# Side-chain changes in a minibinder against phosphatidate cytidylyltransferase

The target was phosphatidate cytidylyltransferase from Rhodobacterales.

Target sequence: MLALIAGRGRLPRAVAEAQPEPPLVCALDGHRPEGLTPDLTFRIERLGGLMETLRRRGISRICLCGGVDRPTIRPSAFDWRTLLLVPRIRRALTRGDDGALRSIIALFEERGFTVIAAHEAAPDLLPPAGAPTTVQPDARAEARLGDGVIAEMGRADLGQACVILGGGVIAREDDSGTDAMLRGLGPDARGGVLYKAPKPDQDRRADLPTIGPETASGAIRAGLRGIVIEAGGVIVLDRAEVIRRLDQAGLWLWVRKRTSE

Starting binder sequence: SVDMFELLDDFLDSFSDEEKEKNVDANGDIINELFRDYLKKNYESEEEIEEIQEEFAEYLVDFFNHDFPKLLKKLFGN

Co-folded model of the target and the binder:
């Protein structure tokens, strides 16, 4: 049995539906996973207590996914097990490196858990390489430019998506995300290509980029001609709906195999 | 001028593994009592002890409000 530590949105349900048996749904207090009824809720200041509850129930596999908001903390609600975690988490965070994620995963693993990424728990979220839309892509030059742009953005920790028109980059994702970038596009973007991929050295355990029906609608609204994503590197939520929306508007999706060029 | 992170680390290190297991079900109020007892061994002024306890509570709230959520977002795949 998997424990699904769920935030907001659609991803937790997609993971739950992919399991051979229903997962234990653990919702963070104040967070509502779309389309799931939590089996329990927990507060972040009692995270250590949650880990022990899961261990006592014989759970060894956990998946954390979904949107996470800033919690409201009650000092009187802290448990001893969570307090014991704080110095190690704090030390990991004060270094400000990409290794902090591996450090927190190690905290779970030391307590007997295997941390499963959403795309490992639900492999169908990663579409097969190909061009599943009716309209076929012809964007090799745009894709090659996108490879360089994402590598540069990844080194600067800026984002994982850009919009390319002709031989130029007309927009880059920032902390506001891909959908906000698409909403900010003007008529100048017509005929452009959305490119989204993980940075070259990205730890695939936890931080894969994602697209969904909202991404498709944003690309359509902006007048783009297609979407390129890296095969095996980008989660697609509600893939059939994404494809349906793109087909109805005459756009393409290209799930592109990584090339060394 | 007390480093709250170092103080937390020292406080937790003052307990043996057996004592930590004995406290496993302690809630925040019990933890505050244990922390106050620890402070009494190292500080004599009630005013100073109260100030440190307030700073410690603020440190934990700030950690879970600002620092830890950034890591959680990455772990949740956001």
């Amino acid at each position: 049995m998997l424990a699904l530590i769920a935030g907001r949105g659609r991803l937790p349900r997609a993971v739950a539906e992919a399991q051979p048996e229903p997962p234990l749904v653990c919702a963070l207090d104040g967070h509502r996973p779309e389309g799931l009824t939590p089996d329990l809720t927990f507060r972040i200041e009692r995270l250590g207590g949650l880990m022990e509850t899961l261990r006592r129930r014989g759970i060894s596999r956990i998946c954390l996914c979904g949107g996470v908001d800033r919690p409201t903390i009650r000092p009187s609600a802290f448990d001893w097990r969570t307090l014991l975690l704080v110095p190690r988490i704090r030390r990991a965070l004060t270094r400000g490196d990409d290794g902090a994620l591996r450090s927190i995963i190690a905290l779970f693993e030391e307590r007997g858990f295997t941390v499963i990424a959403a795309h490992e728990a639900a492999p169908d979220l990663l579409p097969p390489a190909g061009a599943p839309t009716t309209v076929q892509p012809d964007a090799r030059a745009e894709a090659r430019l996108g490879d360089g742009v994402i590598a540069e953005m990844g080194r600067a920790d800026l984002g994982q998506a850009c919009v390319i028109l002709g031989g130029g980059v007309i927009a880059r994702e920032d902390d506001s995300g891909t959908d906000a970038m698409l909403r900010g596009l003007g008529p100048d973007a017509r005929g452009g290509v959305l490119y989204k991929a993980p940075k070259p050295d990205q730890d695939r355990r936890a931080d894969l980029p994602t697209i969904g029906p909202e991404t498709a609608s944003g690309a359509i609204r902006a007048g783009l001609r297609g979407i390129v994503i890296e095969a095996g590197g980008v989660i697609v939520l509600d893939r059939a709906e994404v494809i349906r929306r793109l087909d109805q508007a005459g756009l393409w999706l290209w799930v592109r195999k990584r090339t060394s060029e | 001028s007390v480093d709250m992170f170092e103080l937390l680390d020292d406080f937790l290190d003052s307990f043996s593994d057996e004592e930590k297991e004995k406290n496993v079900d302690a809630n925040g109020d019990i933890i505050n009592e244990l922390f106050r007892d620890y402070l009494k061994k190292n500080y004599e002024s009630e005013e100073e002890i109260e100030e440190i306890q307030e700073e410690f509570a603020e440190y934990l709230v700030d950690f879970f409000n600002h620092d830890f959520p950034k890591l959680l977002k990455k772990l949740f795949g956001n």

All structures and binding outcomes here are predictions, with no experimental measurements behind them.

## Candidate 1: F76M

F76M was predicted to bind more tightly than the starting design. In the binder's fourth helix, Phe76 had rested against target Ile5, Ala6, Gly7, Leu64, Cys65 and Val68, with a main-chain hydrogen bond to Gly66. Methionine kept all of this except the Gly7 contact. Its flexible chain may fit this largely nonpolar site more comfortably than a rigid ring. Farther away, binder Ala26 gained a main-chain hydrogen bond to target Trp80. This candidate became the parent, the design on which further changes were made.

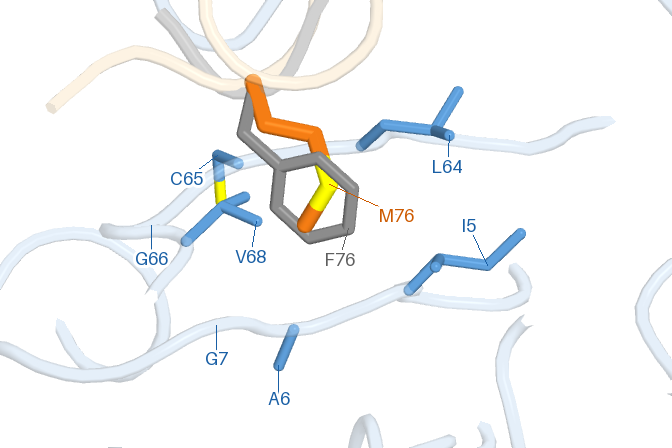
F76M among target Ile5, Ala6, Leu64, Cys65 and Val68, with the old side chain gray, the new one orange and target residues blue. These views use one predicted model apiece and draw its polar contacts as dashes; the text counts only contacts that most of the models share.

## Candidate 2: F64K

F64K was predicted to destabilize the complex severely. Phe64, also in the binder's fourth helix, had lain among target Ile44, Glu45, Ile73, Phe78, Thr82 and Val86. Of these, lysine retained only Glu45 and Phe78, though it added a hydrogen bond to the backbone of target Arg74. Binder Gly28 also lost its main-chain bonds to target Ser76 and Phe78. A slender, charged side chain was probably a poor substitute for a ring covering so much hydrophobic surface. The parent was kept.

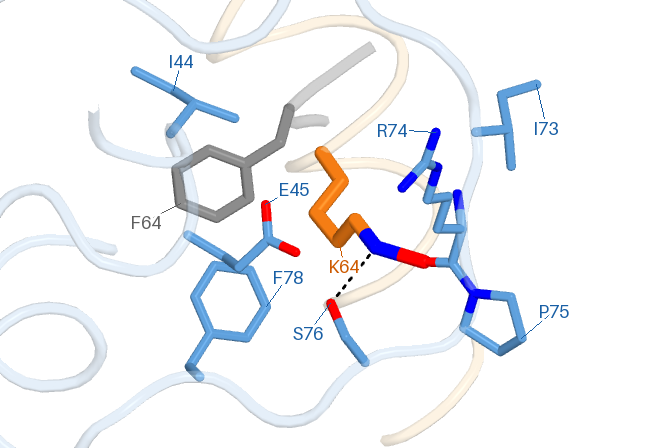
F64K with target Ile44, Glu45, Ile73, Arg74 and Phe78.

## Candidate 3: N23E

N23E was computed to be essentially neutral. Asn23, in the binder's second helix, leaned against target Trp80, and glutamate did the same. The new charge found no salt-bridge partner, which may explain why it added nothing. The change was not carried forward.

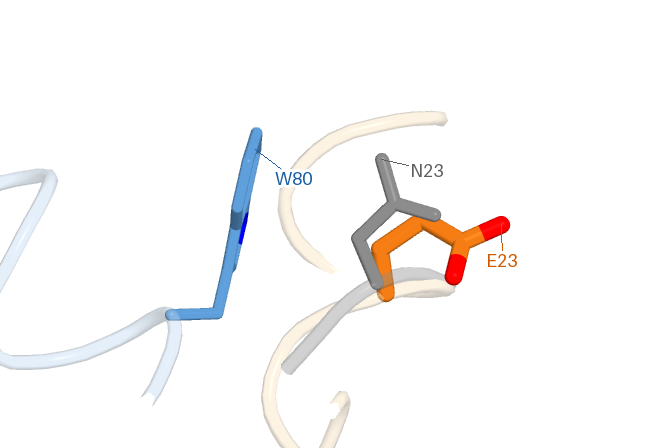
N23E beside target Trp80.

## Candidate 4: N65G and D67R

Together, N65G and D67R were computed to be favorable. Both lay in the binder's fourth helix. Asn65 had contacted target Arg70 and Ile73, which glycine only grazed. Asp67 had brushed target Arg90 and Leu93, and its replacement put a positive charge near that same arginine. The salt bridge from binder Asp9 to target Arg91 disappeared as well.

These contacts do not explain the gain, and neither change can be credited alone. Both joined F76M in the new parent.

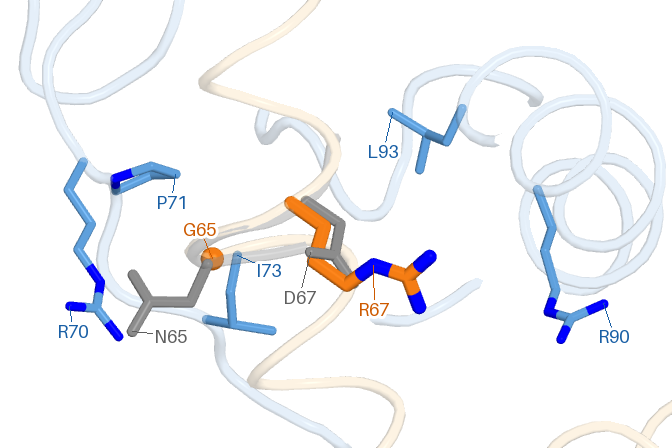
N65G and D67R with target Arg70, Pro71, Ile73, Arg90 and Leu93.

## Candidate 5: V24G

V24G was predicted to stabilize the complex. Val24, at the end of the binder's second helix, had sat against target Arg81, whereas glycine made only glancing contact with Trp80 and Arg81. The neighboring binder residue, Asp25, now formed a salt bridge with Arg81. Removing the branched side chain may have given the loop the room or flexibility to bring those charges together. V24G was carried into the parent.

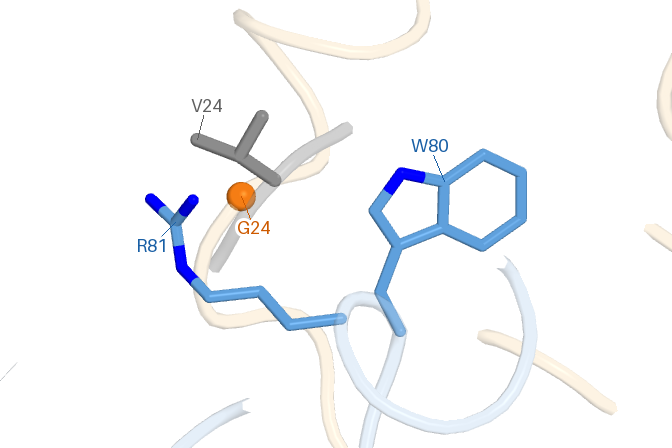
V24G near target Trp80 and Arg81.

## Candidate 6: N23H and N42H

With N23H and N42H, the binder was predicted to bind about as tightly as the parent. Its His23 lay against target Trp80 as asparagine had, and position 42, in its third helix, made no consistent target contact with either side chain. The salt bridge from binder Asp25 to target Arg81 was lost without an evident penalty, so that bridge may not be the whole explanation for V24G. Neither change was retained.

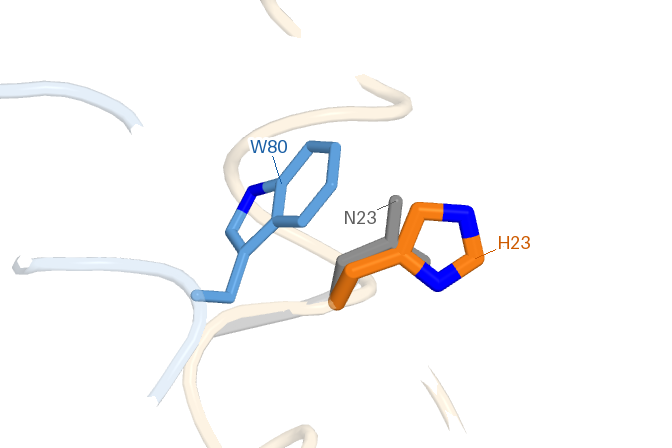
N23H next to target Trp80.

## Candidate 7: N78Y

N78Y left the predicted stability of the complex about the same. Asn78, the binder's C-terminal residue, had only skimmed target Arg8 and Gly67, while tyrosine reached target Thr210. Chain ends are often mobile, so a contact made there may be worth little. The parent kept Asn78.

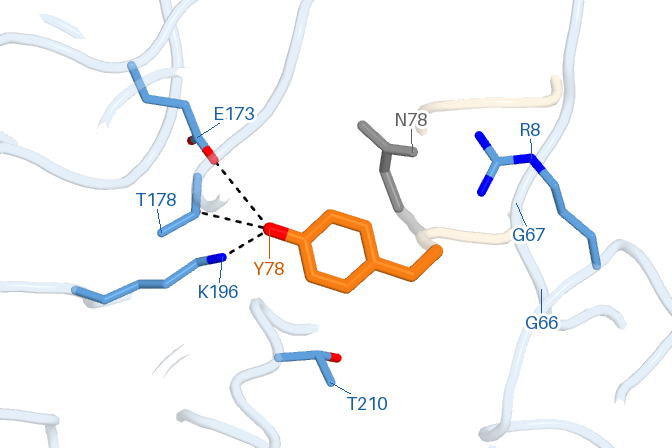
N78Y with surrounding target residues, including Arg8, Gly66, Gly67 and Thr210.

## Candidate 8: L75V

L75V was computed to be neither favorable nor unfavorable. Leu75, in the binder's fourth helix, contacted target Leu64 and Ile105. The shorter valine met target Leu101 and Ile104 instead, while binder Leu71 lost touch with Leu101. This looked like an even exchange of aliphatic contacts, and the parent stood.

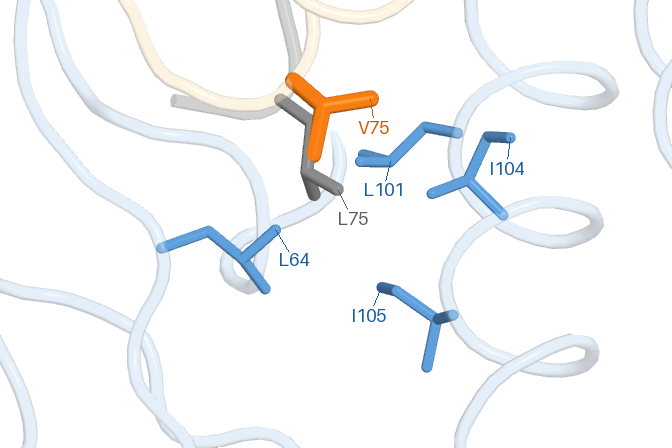
L75V among target Leu64, Leu101, Ile104 and Ile105.

## Candidate 9: D25Q and L72I

The candidate carrying D25Q and L72I was predicted to bind more weakly. In the loop after the binder's second helix, Asp25 had formed salt bridges with target Arg56 and Arg81; neutral glutamine held no lasting contact. In the fourth helix, binder Leu72 had rested on target Ile44, but isoleucine only brushed Val68 and Ile104.

Either the lost charge pairing or the lost hydrophobic contact could have been responsible, and the two changes were not tested separately. Both were set aside.

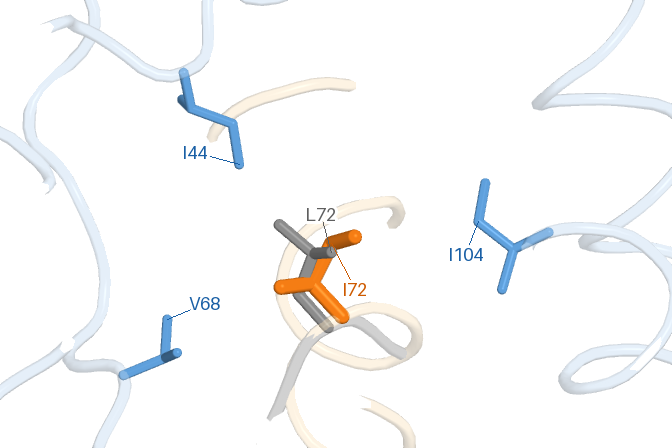
L72I with target Ile44, Val68 and Ile104.

## Candidate 10: N23Y and P69Y

Combining N23Y with P69Y made little difference to predicted binding. Binder Tyr23 kept the contact with target Trp80. Pro69, in the binder's fourth helix, had touched target Ile44 and Pro71. Tyrosine left Ile44 and stretched along target Val68, Asp69, Arg70 and Pro71, hydrogen bonding to the backbone of Val68 and Arg70. Meanwhile, binder Leu8 and Leu12 lost contact with target Leu83, which may have offset those additions. The parent was unchanged.

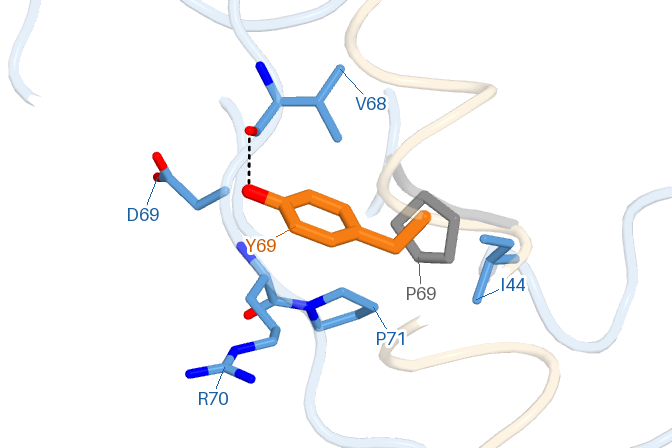
P69Y alongside target Ile44, Val68, Asp69, Arg70 and Pro71.

## Candidate 11: P69Y and L75M

P69Y paired with L75M was computed to be roughly neutral. Binder Tyr69 again lay along the target loop from Val68 to Pro71 and made the same hydrogen bonds. Binder Met75 preserved leucine's contact with target Leu64 and traded Ile105 for Leu101 and Ile104. Together with L75V, this suggested that position 75 accepts several nonpolar shapes. Neither change was adopted.

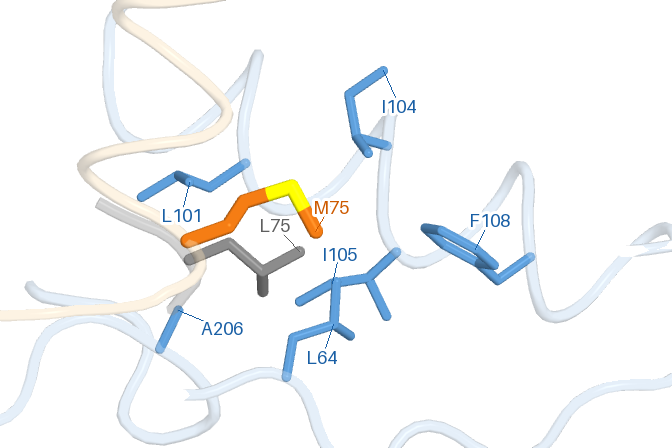
L75M amid target Leu64, Leu101, Ile104, Ile105 and Phe108.

## Candidate 12: L60E

L60E was computed to be unfavorable. Leu60, in the binder's fourth helix, had contacted target Phe78 and Leu83, and glutamate kept only Phe78. A carboxylate is costly to strip of water, and these nonpolar neighbors probably offered nothing in return. A new salt bridge between binder Asp9 and target Arg90 evidently did not make up the difference. Leu60 stayed.

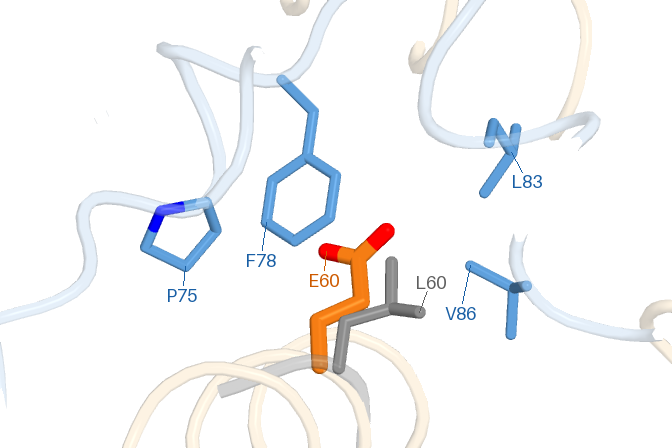
L60E with target Pro75, Phe78, Leu83 and Val86.

## Candidate 13: P69F

Predicted binding with P69F was about level with the parent. In place of proline's contacts with target Ile44 and Pro71, the ring followed the target loop from Val68 to Pro71, as tyrosine had, but without the hydrogen bonds. Binder Leu8 and Leu12 also parted from target Leu83. Neither aromatic residue at binder position 69 had turned a broader footprint into a predicted gain, and proline remained.

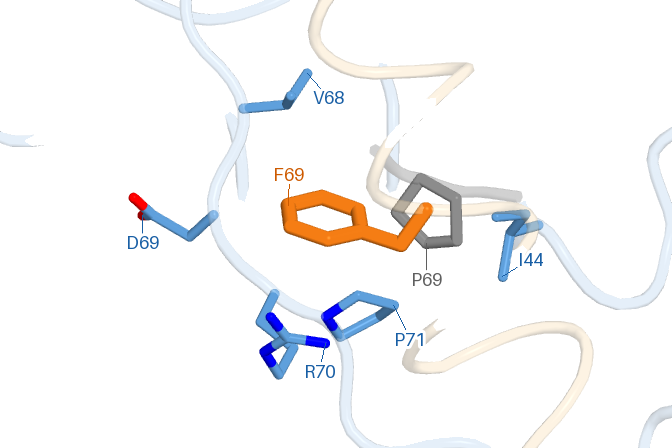
P69F beside target Ile44, Val68, Asp69, Arg70 and Pro71.

## Candidate 14: Y59D

Y59D was predicted neither to stabilize nor to destabilize the complex appreciably. Tyr59, in the binder's fourth helix, had only marginal contact with target Val86 and Arg90, and aspartate had no persistent contact. Unlike the glutamate tried at neighboring position 60, this acid could presumably stay in water at little cost. The change was not kept.

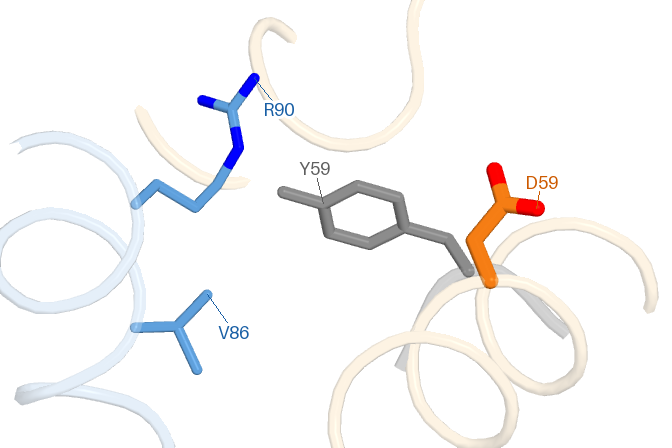
Y59D near target Val86 and Arg90.

## Candidate 15: N27W and M76H

N27W and M76H together were predicted to destabilize the complex. Asn27, in a binder loop, had scarcely reached target Phe78, whereas tryptophan lay against Arg46 and Asp79. Binder His76 kept methionine's contacts with target Leu64, Cys65 and Val68 and hydrogen bonded to the backbone of Cys65 and Gly66, but lost Ala6. Binder Pro69 and Leu72 both let go of target Ile44.

A polar ring may suit the site around binder position 76 less well than methionine, although the tryptophan could also have been at fault. The parent was retained.

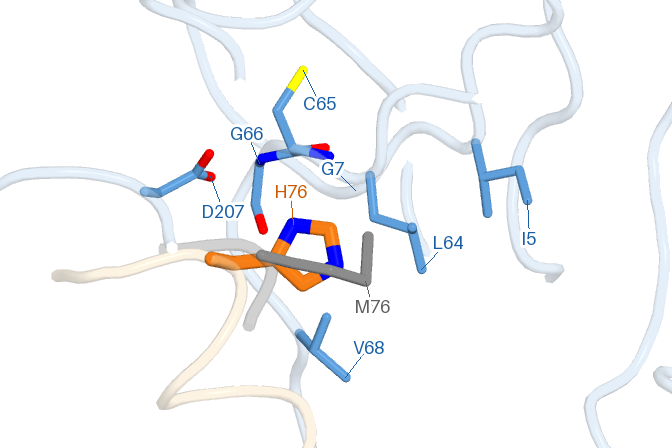
M76H among target Ile5, Leu64, Cys65, Gly66 and Val68.

## The resulting design

The best design was candidate 5, which carried V24G, N65G, D67R and F76M. It was predicted to bind far more tightly than the starting binder, and its interface was modelled with confidence.

Final binder sequence: SVDMFELLDDFLDSFSDEEKEKNGDANGDIINELFRDYLKKNYESEEEIEEIQEEFAEYLVDFFGHRFPKLLKKLMGN

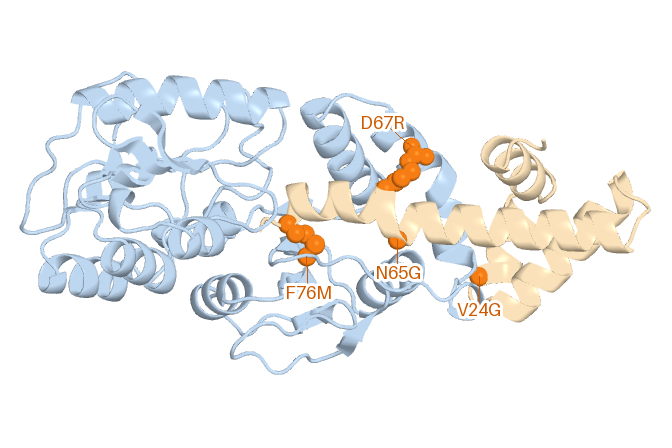
The whole final complex, with the target pale blue, the binder pale orange and the side chains that differ from the start as orange spheres.

## What this target wants from a binder

The predictions favored a hydrophobic face on the binder's fourth helix. Phe64 covered the target surface around Ile44, Ile73, Phe78 and Val86, and binder Leu60 met target Phe78 and Leu83. At binder position 76, facing target Ala6, Leu64, Cys65 and Val68, flexible methionine was preferred to phenylalanine. Binder Phe63, Phe68 and Leu71 extended this face but were never varied, while position 75 accepted leucine, valine or, alongside P69Y, methionine.

A second patch centered on target Trp80, surrounded by binder Phe11, Leu12, Phe15, Lys20 and Ile31, with main-chain hydrogen bonds from binder Ala26 and Gly28 to target Trp80 and Phe78. Here the predictions favored glycine at binder position 24, next to an Asp25 that paired with target Arg56 and Arg81. Back on the fourth helix, binder Gly65 and Arg67 were favored as a pair, for reasons the contacts left unclear.

The changes tried at binder positions 23, 42, 59, 69 and 78 brought no predicted benefit, even when they added contacts. The predictions disfavored D25Q with L72I, and N27W with M76H. Their clearest warning was against putting charge into the hydrophobic face, as with glutamate at binder position 60 and, above all, lysine at position 64.